The target is a bacterial DUF2325 domain-containing protein.

Target sequence: MQISLIGGLDRLQRHYREEAQKLGIELRVYNTAETNLAAKVSHCQAVLLLTGKISHRARREVMKVARAQRIPVSMSHQCGVCAVRDCLNCLQQQGATRS

Starting antibody Fv, numbered sequentially along each chain: VH: QVQLVQSGAEVKKPGASVKVSCKASGYTFTDYDINWMRQAPGQGLEWMGWIAPEDGIIKYADKFQGRVTFTLDTSISTAYMELSRLRSDDTAVYYCARYTKGLRTVDYWGQGTLVTVSS VL: DVVMTQSPLSLPVTLGQPASISCRSSQSLQWFKTYSYLHWYLQKPGQSPQLLIYKASNRFSGVPDRFSGSGSGTDFTLKISRVEAEDVGVYYCMQTLYPSPTFGQGTKLEIK

Predicted structure:
């Protein structure tokens, strides 16, 4: 199962992946200066969106694509490892689709 | 008790459109998505898309994009599926079904509506 | 799109004997370490499909306990411990993890 993390800190990538691995998740980490966001959202089962480091335009594009494809999004304005852990736990409890 | 009651069978010529209704009862209509499926005679099930009464969001299966339209009349708890530019291979039984989030799938189905497309 | 492949496509069974139907997905249907989003339906002759098993192994309300589902990830099985005459019909697996739900081709169960 693959989850895309958008807006994370490069220095924390290993720690993010370690938290995801505890839950059986392959985490794909993407930087904040992103093109082709539609493809990055469309290839995964869920999105973690860390909003503190991304533009409002990038956030809107991710939300538009994810809503249209019913891909669940968990958001945090924090970008630490604890925030990612909390987002992953929230997604696990929500399930695959939001209605 | 949850029920989905569909409109009656229809016979159409190629190039026409058909509109199938699906009236829901026994639950709060706006709390559950309606999915549409079809089944050609002697064939398997094919998902056509869904509509969410809560927020009006629609997803069409790629195969039907541009030919199918989902609409709602929430005042009478009814969903509609319209398929345009009918072809003979659109001959099928069309189903609506209710999506239940806790089950992560559809649970209750309408009785089906046979649409026959023949010249 | 996720391809769902059932086997066998035709399943003649002696009344009172067990039956087993396999469903394989082209992609994992596992959600974290909790559930697989694979469901089983029965369509009896002349009827609409009815839900049997949801999330791989949970029986829907009113479904007899001779029906059981198992498997995770990509490989799933529906079992009937003792086939009864009312079990005749076409069985479908369905996935709902990916945004475009897909069905298997169906397995026609018949009494020999």

All structures and outcomes here are computed predictions, and none rests on a measured affinity.

## Variant 1

Heavy-chain A52 in CDR-H2 only grazes target R70, and heavy-chain Y99 in CDR-H3 just reaches target S99. What does A52G + Y99W do?

The variant is predicted to bind much more tightly and becomes the parent sequence. G52 makes no lasting contact, but W99 lies against target R70. Heavy-chain R104 and light-chain K55 gain hydrogen bonds to the target backbone at R70 and G95, respectively. A broad indole ring suits arginine's flat charged group, though either substitution could account for the gain.

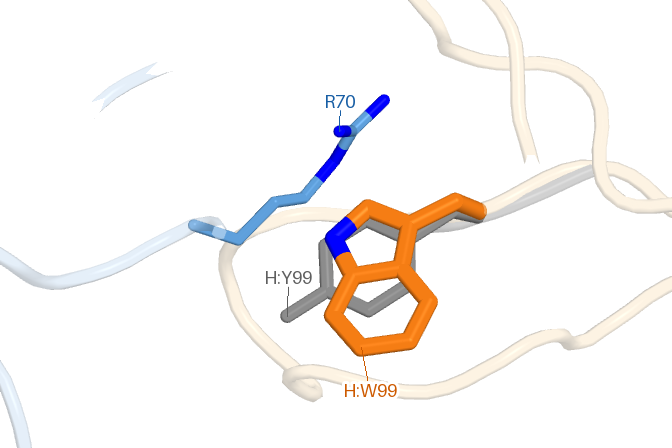
Heavy-chain Y99W beside target R70, with the old binder laid onto the new pose, the old side chain gray, the new one orange and the target blue. Each close-up shows one of several predicted models, with close polar atoms joined by dashes; the discussion ignores those that don't recur across predictions.

## Variant 2

Heavy-chain N35 in CDR-H1 has no persistent contact with the target. Does N35P matter?

Predicted binding is improved, and P35 joins the parent sequence. Proline makes no steady contact either. Elsewhere, light-chain W31 gains a hydrogen bond to the backbone of target Q92, while heavy-chain W99 loses its packing against target R70. The effect is probably indirect, perhaps through proline restricting the local backbone.

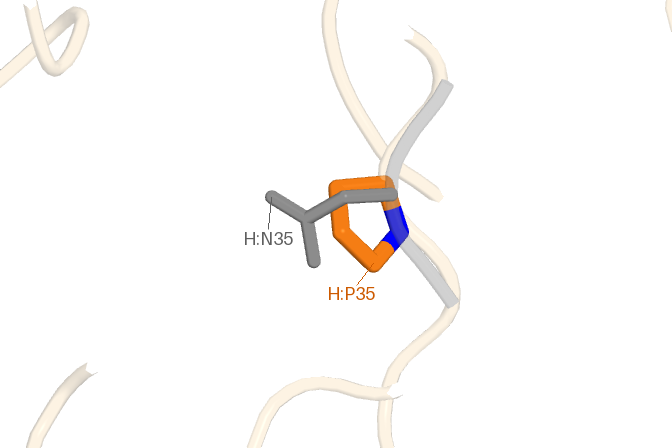
Heavy-chain N35P, with no target residue near enough to draw.

## Variant 3

Heavy-chain D33 in CDR-H1 forms salt bridges with target R67 and R70. How does D33W fare?

It is predicted to bind far more weakly. Tryptophan rests against target R67, A68 and R70 but cannot form salt bridges, and the bridge from heavy-chain D55 to target R67 also disappears. Added packing seems a poor exchange for negative charge beside these arginines.

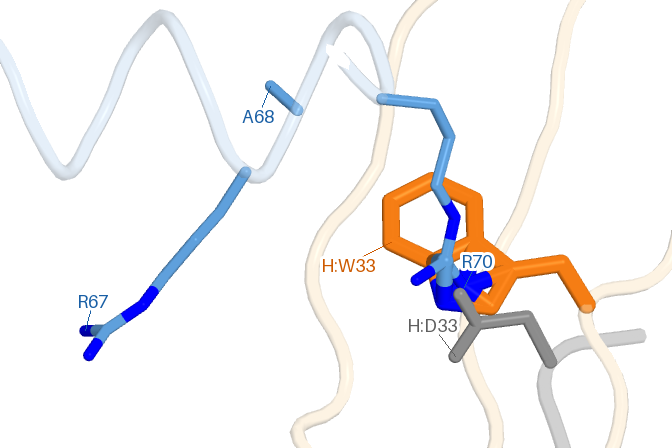
Heavy-chain D33W with target R67, A68 and R70.

## Variant 4

Heavy-chain D33 pairs with both target arginines, while light-chain K33 in CDR-L1 touches target L23 and hydrogen-bonds to the backbone of target K22. What follows from heavy-chain D33E + light-chain K33N?

The pair is expected to hurt greatly. E33 keeps the bridge to target R70 but not to R67, and N33 only brushes target K22 and L23. Heavy-chain W50 and R104 also lose hydrogen bonds to the target backbone. Glutamate's extra length may misplace the charge, although its effect cannot be separated from that of K33N.

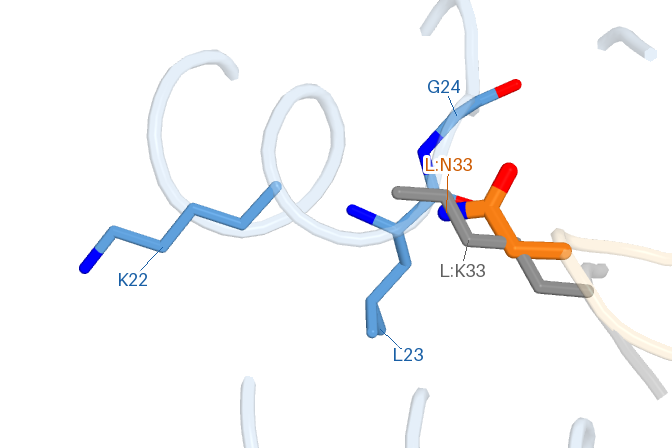
Light-chain K33N with target K22, L23 and G24.

## Variant 5

Light-chain F32 in CDR-L1 nestles among target M1, I3, L23, I25, L88, L91 and Q92, while its neighbor K33 contacts target K22 and L23. What is the effect of F32H + K33M?

Predicted binding is sharply reduced. H32 touches target M1 and Q92 and hydrogen-bonds to Q92 and the L23 backbone, but no longer packs against the leucines and isoleucines. M33 finds no steady partner. A polar ring probably suits this greasy patch poorly, though K33M may contribute.

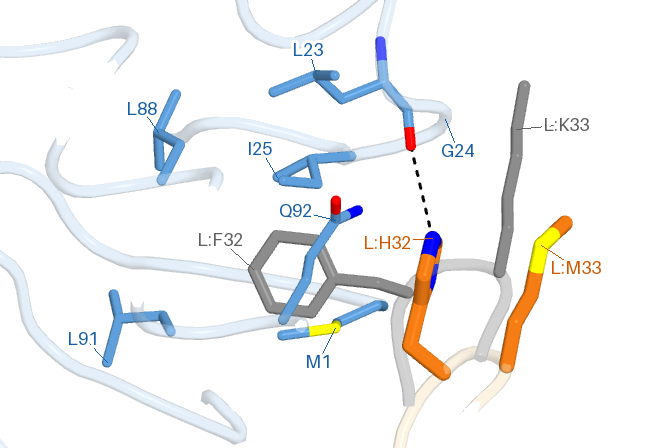
Light-chain F32H + K33M with target M1, L23, G24, I25, L88, L91 and Q92.

## Variant 6

Light-chain Y98 in CDR-L3 leans on target Q45. What happens when Y98F removes its hydroxyl?

Predicted binding is essentially unchanged, and the parent sequence keeps tyrosine. Phenylalanine also packs against target Q45, suggesting that the ring is enough for this contact.

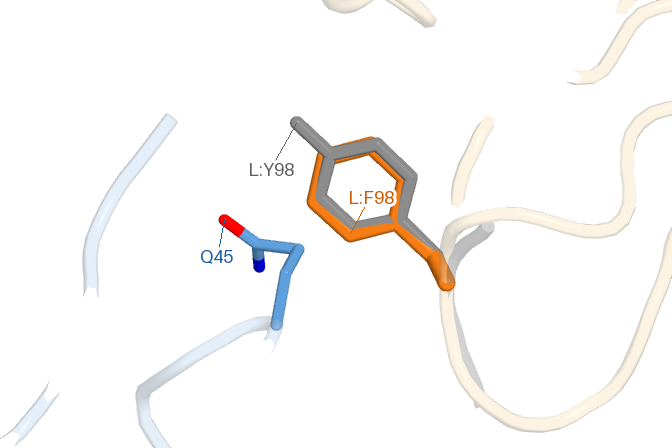
Light-chain Y98F with target Q45.

## Variant 7

Light-chain W31 in CDR-L1 contacts target M1, A46, P72 and L91, and hydrogen-bonds to the target backbone at L91 and Q92. How does W31I compare?

It is predicted to destabilize the complex severely. No reliable binding arrangement emerges, so its contacts cannot be assigned. Isoleucine is hydrophobic, but presumably cannot replace the wide ring and hydrogen-bond donor of tryptophan.

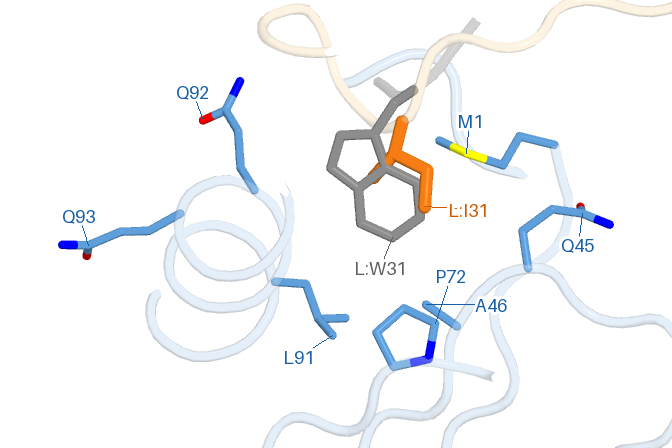
Light-chain W31I with target M1, Q45, A46, P72, L91, Q92 and Q93.

## Variant 8

Heavy-chain K101 in CDR-H3 has no regular target partner, whereas light-chain F32 occupies the hydrophobic patch. What comes of heavy-chain K101G + light-chain F32M?

This variant is predicted to bind much more weakly. G101 gains a backbone-to-backbone hydrogen bond with target R98. M32 keeps much of the patch but misses target I3 and L88, and light-chain W31 loses its bond to target Q92. Flexible methionine may fill the site less well than phenylalanine, although neither substitution is tested alone.

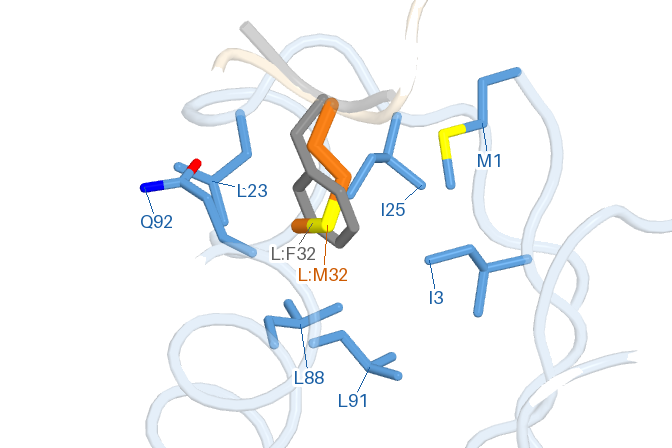
Light-chain F32M with target M1, I3, L23, I25, L88, L91 and Q92.

## Variant 9

Light-chain W31 spans target M1, A46, P72, L91 and Q92, and light-chain K33 reaches target K22 and L23. Where does W31F + K33N stand?

It is predicted to be harmful. F31 retains target M1 and P72 but loses the other packing and the backbone hydrogen bonds, while N33 scarcely meets target L23. The penalty is smaller than for W31I, which suggests that an aromatic ring preserves part of tryptophan's role.

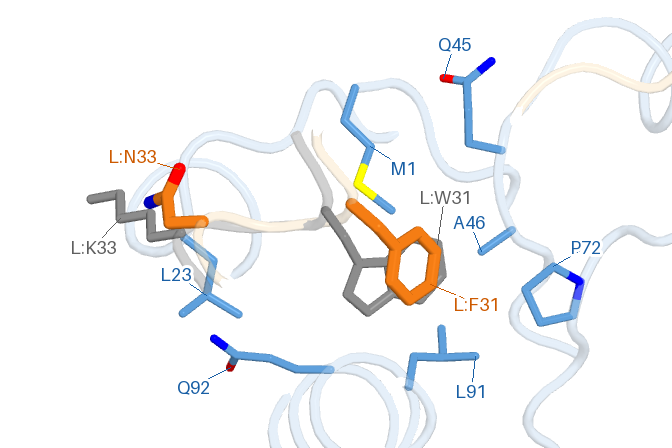
Light-chain W31F + K33N with target M1, L23, Q45, A46, P72, L91 and Q92.

## Variant 10

In CDR-L1, light-chain Q30 skims target M1 and light-chain T34 sits against target Q92. What does Q30Y + T34I bring?

The pair is predicted to stabilize the complex, and both substitutions enter the parent sequence. Y30 still only skims target M1, and I34 still meets target Q92. Farther away, heavy-chain G102 gains a backbone hydrogen bond with target S99, and heavy-chain L103 packs against target R98. Light-chain K33 trades target K22 and L23 for G24, and light-chain W31 loses its bond to target Q92. The local contacts do not explain the gain, which may reflect a wider adjustment of the loops.

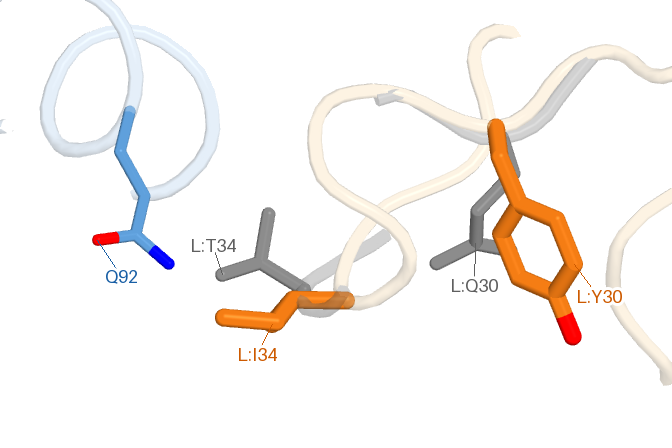
Light-chain Q30Y + T34I with target Q92.

## Variant 11

In this parent sequence, heavy-chain W99 lies against target R70 and light-chain Y98 against target Q45. How does heavy-chain W99Q + light-chain Y98S perform?

Predicted binding is greatly reduced. Neither new residue holds a target contact. Heavy-chain D55 gains a salt bridge to target R70, but heavy-chain D33 loses its bridge to target R67. Since Y98F is predicted to be harmless, the likely cost is lost ring surface at one or both positions.

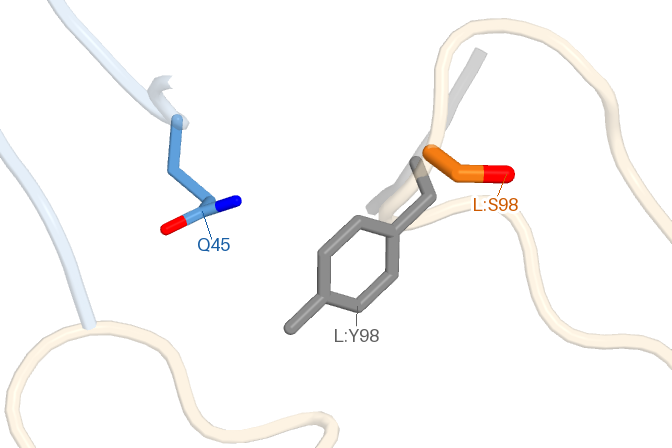
Light-chain Y98S with target Q45.

## Variant 12

Light-chain F32 sits among the target's leucines and isoleucines, and light-chain L97 in CDR-L3 touches target Q45. What results from F32D + L97N?

The combination is expected to hurt badly, and the antibody cannot be placed on the target with confidence. Burying a carboxylate among hydrocarbon side chains is generally costly, making F32D a plausible cause, though L97N may add to it.

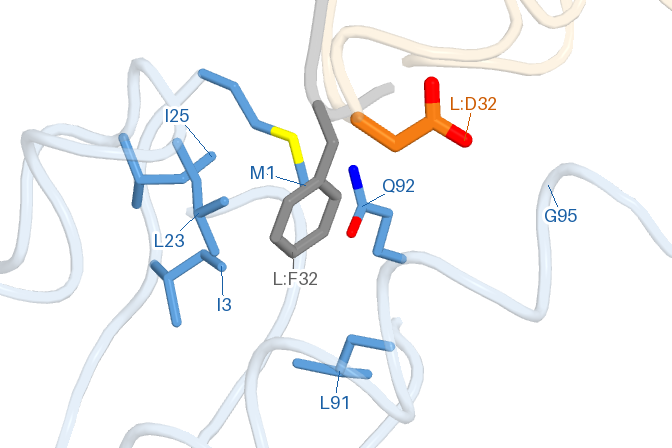
Light-chain F32D, laid onto the parent's pose, with target M1, I3, L23, I25, L91, Q92 and G95.

## Variant 13

Heavy-chain I57 in CDR-H2 contacts the target helix at R67 and A68, and heavy-chain G102 in CDR-H3 shares a backbone hydrogen bond with target S99. What does I57V + G102E change?

It is predicted to be very harmful. V57 keeps the same partners, whereas E102 meets target T97 and loses the bond to S99. Neighboring heavy-chain L103 also lets go of target R98. This hints that glycine helps the loop fit the target's tail, but valine's share remains unknown.

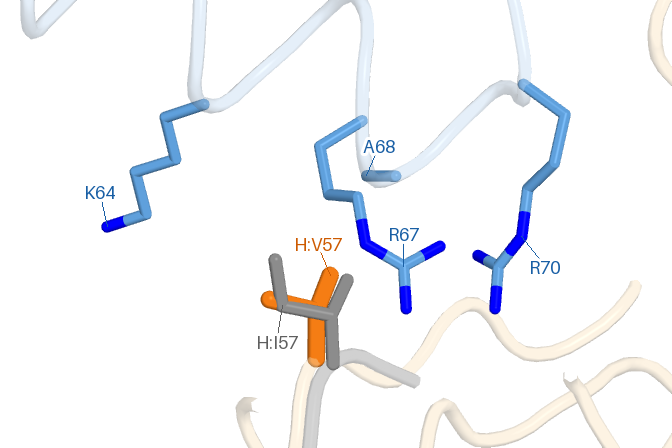
Heavy-chain I57V with target K64, R67, A68 and R70.

## Variant 14

Heavy-chain D55 in CDR-H2 forms a salt bridge with target R67, and light-chain F32 fills the hydrophobic patch. How does the complex respond to heavy-chain D55R + light-chain F32M?

The pair is predicted to destabilize it strongly, leaving no dependable model of the contacts. Arginine would probably repel target R67, but F32M also appears in variant 8, so charge reversal cannot take sole blame.

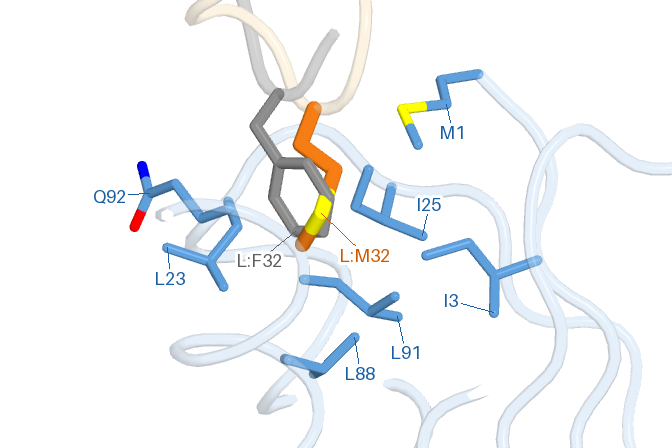
Light-chain F32M, laid onto the parent's pose, with target M1, I3, L23, I25, L88, L91 and Q92.

## Variant 15

Heavy-chain L103 in CDR-H3 touches target R98 and S99. Light-chain W31 contacts target M1, Q45, A46, P72 and L91, hydrogen-bonding to the L91 backbone. What is the outcome of heavy-chain L103R + light-chain W31Y?

The variant is predicted to bind more weakly. R103 keeps its partners and adds hydrogen bonds to their backbone. Y31 retains the bond to target L91 and reaches G95, but gives up Q45, A46 and P72. The smaller ring may cover too little surface, and a positive charge beside target R98 may also carry a cost.

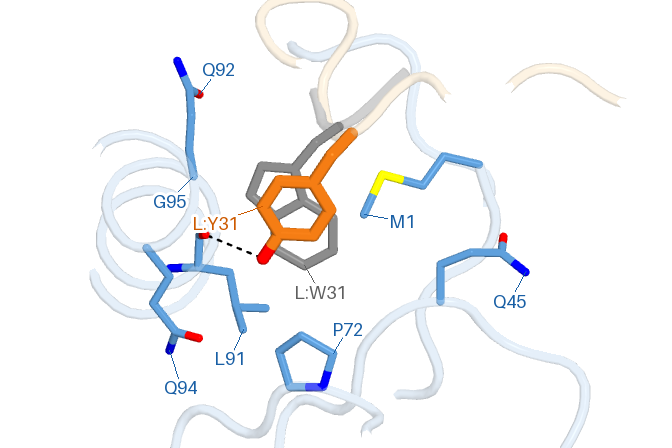
Light-chain W31Y with target M1, Q45, P72, L91, Q92, Q94 and G95.

## What the predictions favor

Variant 10 ranks best overall and is predicted to bind far more tightly than the starting antibody. It carries heavy-chain N35P + A52G + Y99W and light-chain Q30Y + T34I.

Final sequence: VH: QVQLVQSGAEVKKPGASVKVSCKASGYTFTDYDIPWMRQAPGQGLEWMGWIGPEDGIIKYADKFQGRVTFTLDTSISTAYMELSRLRSDDTAVYYCARWTKGLRTVDYWGQGTLVTVSS VL: DVVMTQSPLSLPVTLGQPASISCRSSQSLYWFKIYSYLHWYLQKPGQSPQLLIYKASNRFSGVPDRFSGSGSGTDFTLKISRVEAEDVGVYYCMQTLYPSPTFGQGTKLEIK

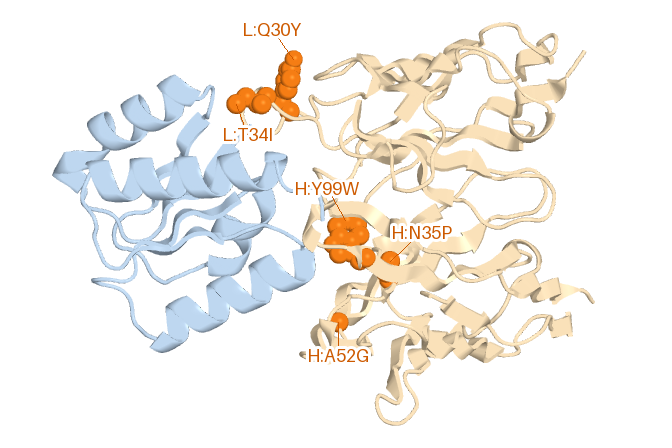
The whole final complex, with the target pale blue, the antibody pale orange and side chains that differ from the start as orange spheres.

The predictions favor large aromatic residues in light-chain CDR-L1: F32 for the hydrophobic patch around target I3, L23, I25 and L88, and W31 for broad packing and a hydrogen bond to the backbone of target L91. Light-chain position 98 accepts either tyrosine or phenylalanine against target Q45.

Around target R67 and R70, they favor negative charge from heavy-chain D33 and D55, with heavy-chain W50 and W99 providing flat surfaces. Heavy-chain G102 appears to suit the target's tail, and heavy-chain P35 seems to help indirectly. Single substitutions support light-chain W31 and heavy-chain D33 and P35, while most other preferences are inferred from paired changes or modelled contacts.

The predictions argue against shrinking light-chain W31, putting a polar or flexible residue in place of light-chain F32, or removing the rings at heavy-chain 99 and light-chain 98 together. They also disfavor removing, lengthening or reversing the charge of the acidic side chains that face the target's arginines.